Biochemist: The target is an LXG domain-containing protein, with this sequence: MKNNINYYIQAVNTAITDTEDNGELLNEHFEVLRTALDNDKISEISIEQLTTIKEKFAAGTEKYRGINTTLNGLKPPIKVLGVHKQLLKAYQDFVEGCQAMTDSIDATKQSVDVEAFERSEKLQDESSDAMMKNIQRITKILF

The starting minibinder is: MGGRKEMFKAFFKSLMKELKKRIDEILEKLENGEVSDEEIDELIELIDLMITLIKTYRKKINR

This is the structural model for those sequences.
């Protein structure tokens, strides 16, 4: 009984840790794009560097998708079933935001679809906030 | 991607707060001689969980 709750909490904690670790690895590449967008200098990023950034984003998005799959495979304690589903929705939105940001990059044209990029950025921010809210609700319900 | 959140710290803080609250409740019952066997078992499991979470925290900050 209590082992199920402890296993669940540890699995969620691992998912959060892995999510943040992945984000830290991607941050240097994001900052290159953010800085260039802020200064209107995307065209000055080489095709090679933009290709590398897009590849890193794509690989990072697939890591997030793997974490999403793990979360979907969990069997939450019944008391948090509804909040867990809201966490899954938020995580899926986050993954979709990451995919959309990756897709906004056209390395061969040295361009970024700025409106798509910024929409994807907002989706990631909002879904991350929703994830944090639902994680806190889970801890309050279970303990 | 680059919109790093402090989700790990927020989750850890929330967990520690709720674990401490429940542990304190059981310890108060123990002090008053009102604790059940089930509550003693729960206390052990909560402490084990807390240790596990603290070890995970330490591992993350050492990266």
């Amino acid at each position: 009984m209590k082992n199920n709750i402890n296993y669940y909490i540890q699995a969620v904690n691992t998912a959060i840790t892995d999510t943040e670790d992945n984000g830290e690895l991607l941050n240097e590449h994001f900052e290159v794009l953010r800085t260039a967008l802020d200064n209107d200098k995307i065209s000055e990023i080489s095709i090679e560097q933009l290709t590398t950034i897009k590849e890193k984003f794509a690989a990072g998005t697939e890591k997030y998708r793997g974490i999403n799959t793990t979360l979907n495979g969990l069997k939450p304690p019944i008391k948090v079933l509804g909040v867990h589903k809201q966490l899954l929705k938020a995580y899926q939105d986050f993954v979709e935001g990451c995919q959309a940001m990756t897709d906004s990059i056209d390395a061969t044209k040295q361009s970024v679809d700025v409106e798509a990029f910024e929409r994807s950025e907002k989706l990631q921010d909002e879904s991350s906030d929703a994830m944090m809210k639902n994680i806190q609700r889970i801890t309050k319900i279970l303990f | 991607m680059g919109g790093r959140k402090e989700m790990f710290k927020a989750f850890f803080k929330s967990l520690m707060k709720e674990l401490k609250k429940r542990i304190d409740e059981i310890l108060e019952k123990l002090e008053n001689g009102e604790v059940s066997d089930e509550e003693i078992d729960e206390l052990i499991e909560l402490i084990d969980l807390m240790i596990t979470l603290i070890k995970t925290y330490r591992k993350k900050i050492n990266r």

Structural biologist: All the structures and binding effects here are computed predictions, not measurements.

Biochemist: What would you expect swapping the binder's Met1 to Ser and Leu15 to Val to do to binding?

Structural biologist: Probably weaken it. Met1 starts out nestled among target Leu26, Phe57, Cys98 and Met101, while Leu15, in the binder's first helix, lies against target Ile9 and Thr139. Both swaps remove nonpolar surface, a plausible cost, but this candidate cannot be placed reliably on the target. The starting sequence remains the working design.

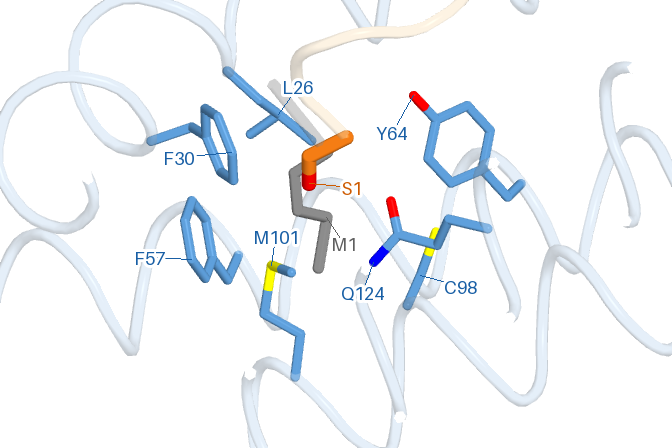
Met1 to Ser near target Leu26, Phe57, Cys98 and Met101, with the old side chain gray, the new one orange and target residues blue. Dashes in these pictures mark polar contacts in a single prediction; the text goes by what most predictions agree on, which may be fewer bonds.

Biochemist: With Met1 to Ser and Gly2 to Ile, which way does binding move, if at all?

Structural biologist: Neither way appreciably, by prediction. Ser1 sits against target Phe30 and makes a backbone hydrogen bond with Asp125. Whereas Gly2 only grazed the target, Ile2 takes over methionine's hydrophobic partners and its backbone bond to Gln124. One greasy side chain apparently stands in for another. Neither swap is kept.

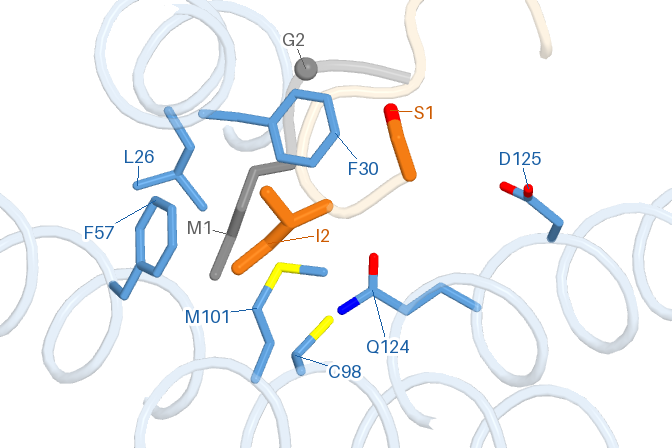
Met1 to Ser and Gly2 to Ile near target Leu26, Phe30 and Phe57, with the old binder overlaid on the new pose.

Biochemist: Should Leu15 to Val alone be avoided?

Structural biologist: Not necessarily; it is predicted to be neutral. The shorter valine still reaches target Ile9 and Thr139. Binder Phe11 picks up Ile9, while binder Glu18 lets go of Thr139. A smaller hydrophobe seems tolerable by itself, but the working design keeps leucine.

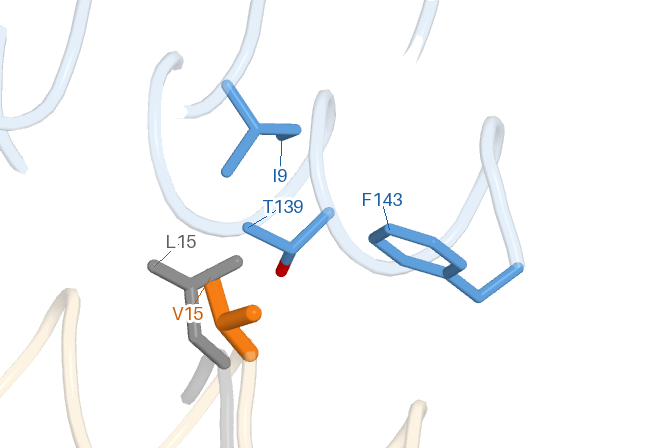
Leu15 to Val beside target Ile9, Thr139 and Phe143.

Biochemist: Do Glu18 to Val and Leu49 to Tyr together make a weaker binder?

Structural biologist: Yes, weaker in the predictions, so both are dropped. Glu18 lies along target Thr139, Lys140 and Phe143, and Leu49, in the second helix, fits among target Asn6, Ile9, Gln10 and Phe143. Valine may be too short or tyrosine too bulky, but there is no trustworthy structure, and the effects cannot be separated.

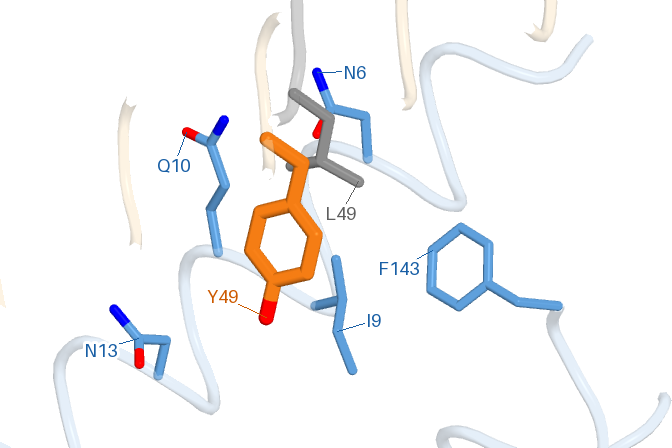
Leu49 to Tyr among target Asn6, Ile9, Gln10 and Phe143.

Biochemist: What should I expect from Glu45 to Asp, if anything?

Structural biologist: Probably no change in binding. Glu45, on the second helix, only brushes target Asn3 and Asn6. Aspartate keeps the charge on a shorter arm and gains a backbone hydrogen bond with Asn6, which may merely replace a bond to water. Glutamate stays.

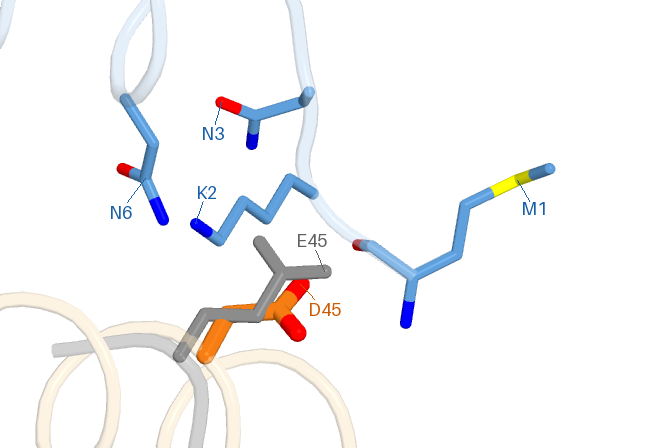
Glu45 to Asp near target Lys2, Asn3 and Asn6.

Biochemist: For the candidate with Leu19 to Tyr and Leu49 to Ile, what is the direction of any change?

Structural biologist: Downward: predicted binding deteriorates. The two leucines, one from each helix, both touch target Phe143. An added ring or a branch nearer the backbone could spoil that shared fit, though the modelled complex is too uncertain to say. Both leucines remain.

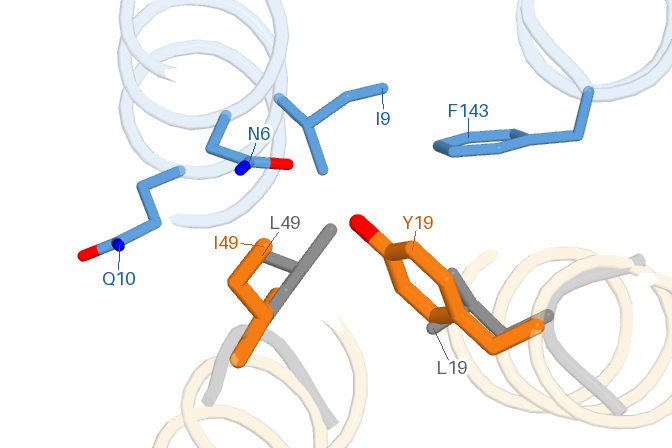
Leu19 to Tyr and Leu49 to Ile with target Asn6, Ile9, Gln10 and Phe143.

Biochemist: Is Arg4 to Ala a swap to avoid?

Structural biologist: Not especially; computed binding is about the same. Arg4, in the binder's opening loop, has no consistent partner in this design, so there seems little to lose. Alanine skims target Thr19 and Glu20, and binder Met1 adds a backbone hydrogen bond to target Tyr64. The swap is not adopted.

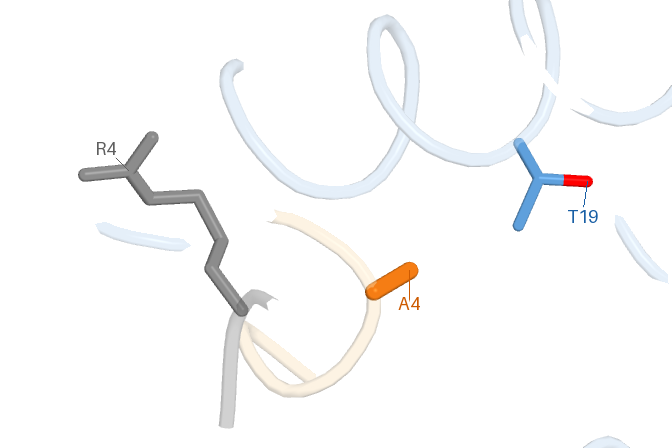
Arg4 to Ala near target Thr19, with the old binder superimposed on the new pose.

Biochemist: Does Leu49 to Glu weaken the binder?

Structural biologist: Yes, it is predicted to, and no dependable binding arrangement emerges. Leucine's neighbours on the target include the nonpolar Ile9 and Phe143, where a carboxylate would probably shed water without finding a countercharge. Leucine stays, and this single swap suggests that position 49 could have contributed to the earlier paired losses.

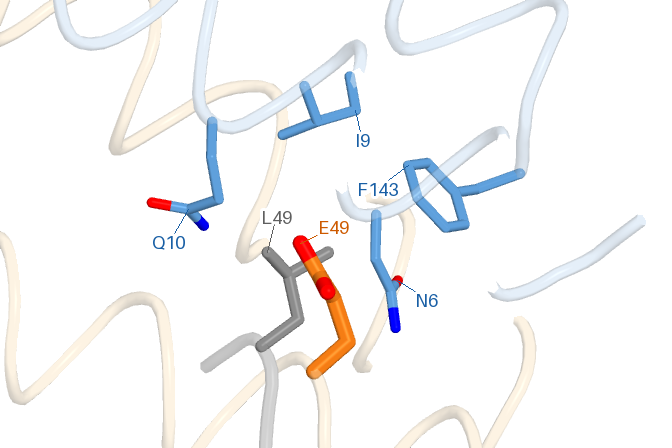
Leu49 to Glu among target Asn6, Ile9, Gln10 and Phe143.

Biochemist: How would you expect Met1 to Tyr with Ser14 to Asn to affect binding?

Structural biologist: Probably hardly at all. Tyr1 retains methionine's partners and adds target Phe30 and Tyr64, so that pocket appears to accept a ring. On the first helix, Asn14 trades serine's hydrogen bond to target Thr139 for contact with Gln136. Binder Met7 and Glu18 lose target Met131 and Phe143, respectively. Gains and losses may cancel, and neither swap is retained.

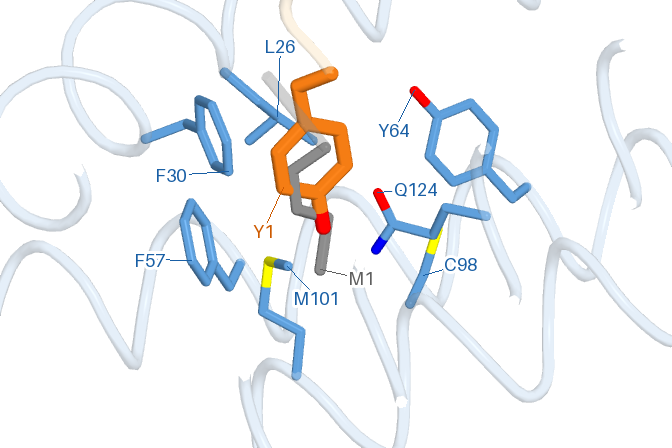
Met1 to Tyr among target Leu26, Phe30, Phe57 and Tyr64.

Biochemist: Which way, if any, does Ser14 to Ile move binding?

Structural biologist: Upward: predicted binding improves. Isoleucine gives up the hydrogen bond and rests against both target Gln136 and Thr139. Polar residues have carbon surfaces too, and covering them may be worth more than that bond. Binder Lys60 also gains target Thr17, although binder Phe11 and Leu15 lose Thr139, and Met7 loses target Met131. This becomes the working design.

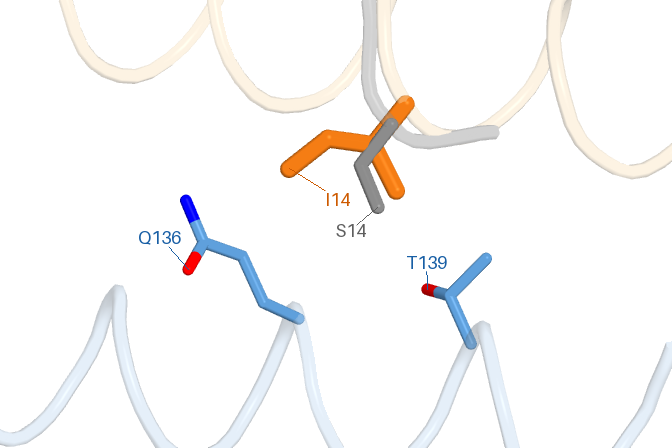
Ser14 to Ile beside target Gln136 and Thr139.

Biochemist: Should I steer clear of Leu46 to Phe?

Structural biologist: Yes, modelled binding drops. Either side chain reaches target Phe143 from the second helix, but contacts elsewhere shuffle: among other changes, binder Leu15 loses target Ile9, and binder Phe11 trades target Val12 for Ile9. The larger ring may nudge the helices out of their fit, so leucine is kept.

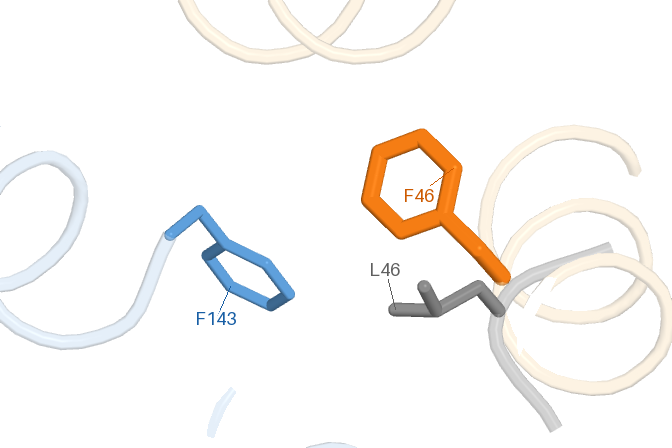
Leu46 to Phe beside target Phe143.

Biochemist: Is the binder any weaker with Phe8 to Leu and Glu18 to Gln?

Structural biologist: Yes, it is expected to be. Position 8, in the first helix, shifts from target Thr17 to Ile16 and keeps its backbone hydrogen bond to Glu20. Gln18 touches target Thr139 and Lys140 just as glutamate does. Losing negative charge near that lysine could matter, but the contacts offer no clear explanation. Neither swap goes forward.

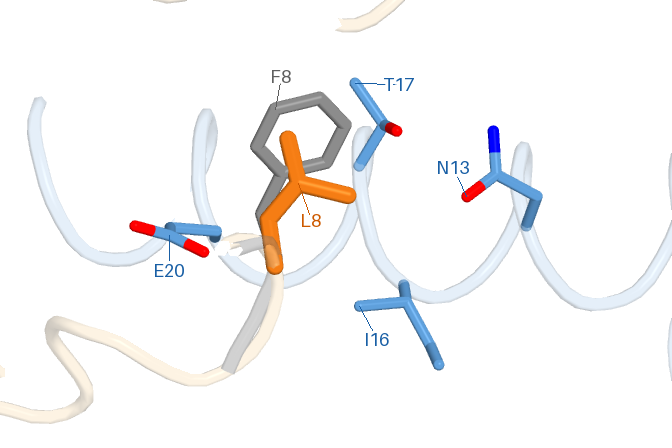
Phe8 to Leu near target Ile16, Thr17 and Glu20.

Biochemist: What would Leu15 to Arg do to the strength of binding?

Structural biologist: Probably weaken it greatly. In the working design, Leu15 meets target Ile9, hydrocarbon against hydrocarbon. With arginine, the binder has no convincing placement. Since valine alone was tolerated earlier, the likely trouble is a long, charged side chain in a nonpolar spot. Leucine stays.

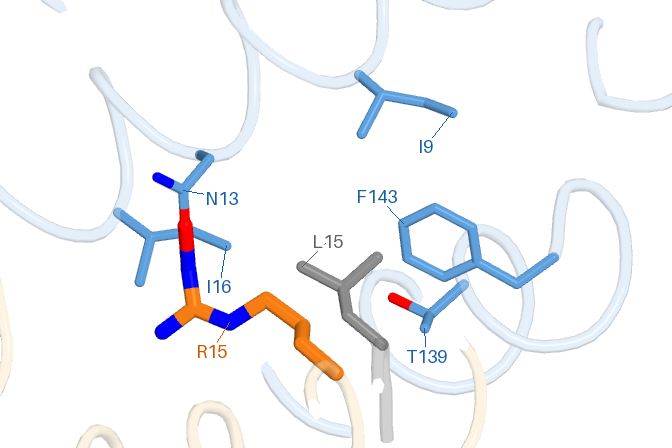
Leu15 to Arg with target Ile9, Thr139 and Phe143.

Biochemist: And for Arg63 to Phe, in which direction is any change?

Structural biologist: Steeply downward, by prediction. Arg63, the binder's last residue, forms a salt bridge with target Asp21, whereas phenylalanine finds no lasting partner. A bridge appears between binder Glu42 and target Lys2 but apparently cannot compensate. Arginine may tether this end of the binder, and it is retained.

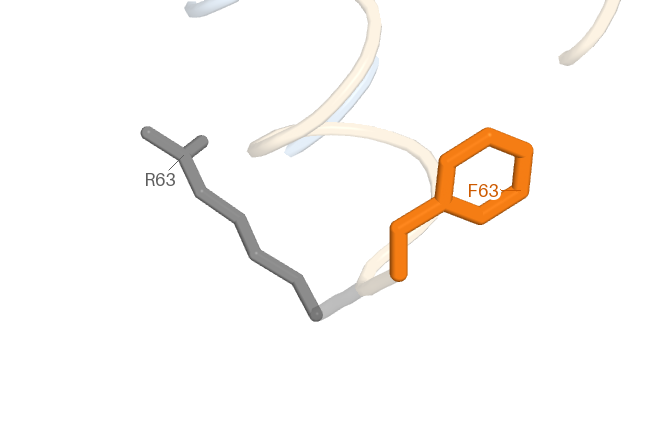
Arg63 to Phe, with the old binder overlaid on the new pose and no target residue near enough to draw.

Biochemist: Should Leu46 to Pro be avoided?

Structural biologist: Yes, predicted binding falls sharply, and the candidate is set aside. Proline still touches target Phe143, but it lacks the amide hydrogen that helical bonding needs and may distort the second helix. Binder Arg4, Leu15 and Glu18 lose target Ser128, Ile9 and Thr139, respectively. As with phenylalanine here, reaching Phe143 seems insufficient.

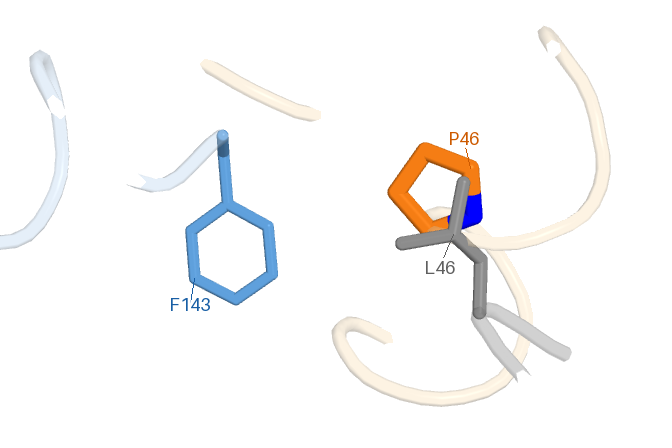
Leu46 to Pro beside target Phe143.

Biochemist: Does Gly3 to Ser make this a weaker binder?

Structural biologist: No, a stronger one in the predictions. Gly3 hardly reaches target Gly23, while serine settles against target Asn27 with a backbone hydrogen bond. Binder Arg4 moves from target Ser128 to Phe94 and Gln124, and binder Glu42 gains target Lys2, though binder Met1 loses target Leu26. Being less flexible than glycine, serine may steady the loop. It joins Ile14 in the working design.

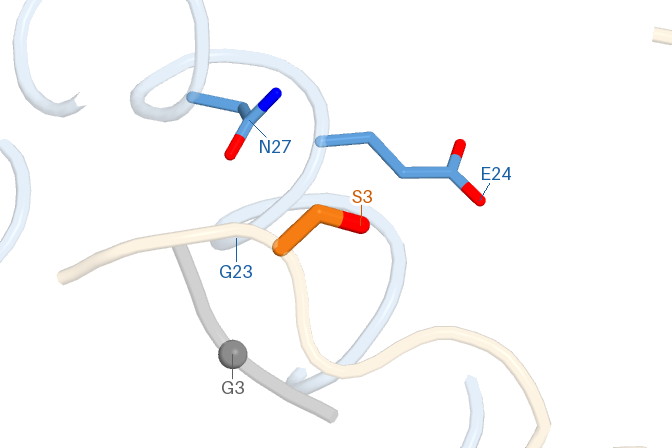
Gly3 to Ser near target Gly23, Glu24 and Asn27.

Biochemist: What effect, if any, would you expect from Glu42 to Lys?

Structural biologist: Probably much weaker binding. Glu42, on the second helix, lies against target Lys2. The new lysine holds no stable contact, and binder Glu45 loses Lys2 as well. Repulsion between the two positive charges is a reasonable inference, and glutamate stays.

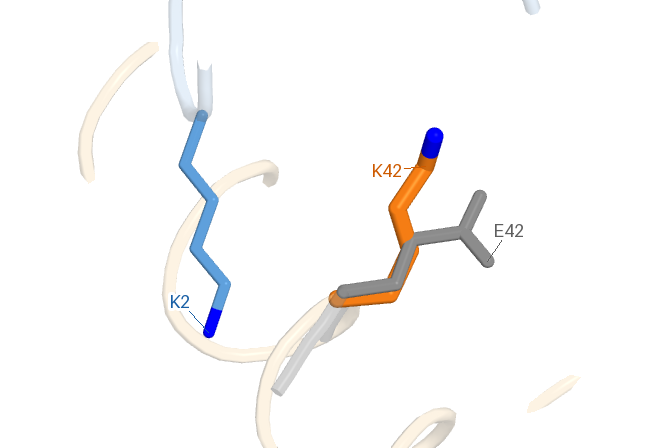
Glu42 to Lys near target Lys2.

Biochemist: With Gly2 to Ile and Phe8 to Val, which way does binding go, if either?

Structural biologist: Upward: computed binding improves, and both are kept. Where glycine made only glancing contact, Ile2 meets target Phe30, Glu121, Gln124 and Asp125 and takes over binder Met1's backbone bond to Gln124. Met1 exchanges target Phe30 and Met101 for Leu26 and Tyr64. Val8 keeps target Thr17 and the backbone bond to Glu20, and adds packing against Ile16 and Glu20. Neither swap can be credited alone.

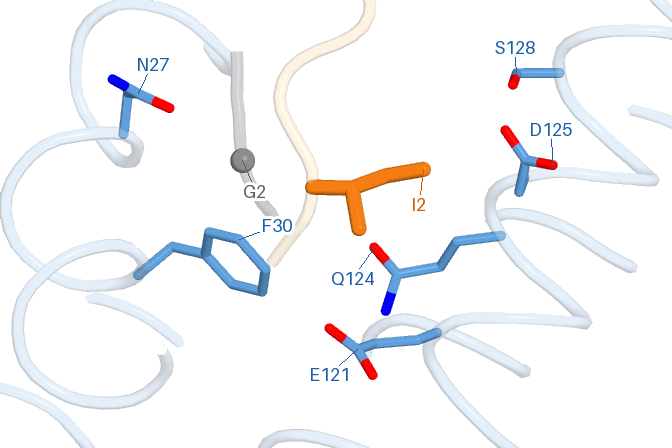
Gly2 to Ile among target Phe30, Glu121, Gln124 and Asp125.

Biochemist: Which design comes out best overall?

Structural biologist: The one combining Gly2 to Ile, Gly3 to Ser, Phe8 to Val and Ser14 to Ile. It is predicted to bind far better than the start, with a confidently modelled interface: MISRKEMVKAFFKILMKELKKRIDEILEKLENGEVSDEEIDELIELIDLMITLIKTYRKKINR

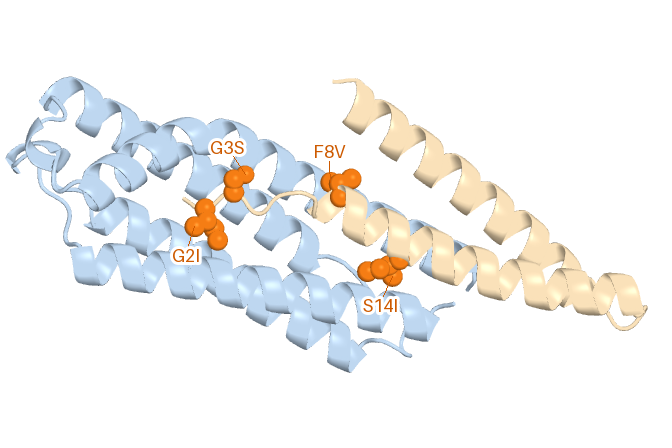
The whole final complex, with the target pale blue, the binder pale orange and side chains that differ from the start as orange spheres.

Biochemist: So what does this target want from a binder?

Structural biologist: In the opening loop, the predictions favor a sizeable hydrophobe, such as Met1, in the pocket around target Leu26, Phe57 and Cys98, along with serine at position 3. Ile2 and Val8 are favored as a pair.

Along the helices, they favor aliphatic side chains: Ile14 against target Gln136 and Thr139, Leu15 against Ile9, and leucines at 19, 46 and 49 around Phe143. Binder Met7 and Phe11 also cover target Ile16, though no swap tests them. Around that core, they favor complementary charges, with binder Glu42 beside target Lys2, and binder Lys60 and Arg63 facing the target's acidic stretch of Glu20, Asp21 and Glu24.

They argue against putting charge at binder position 15 or 49, phenylalanine or proline at 46, a positive charge at 42, or an aromatic ring in place of Arg63.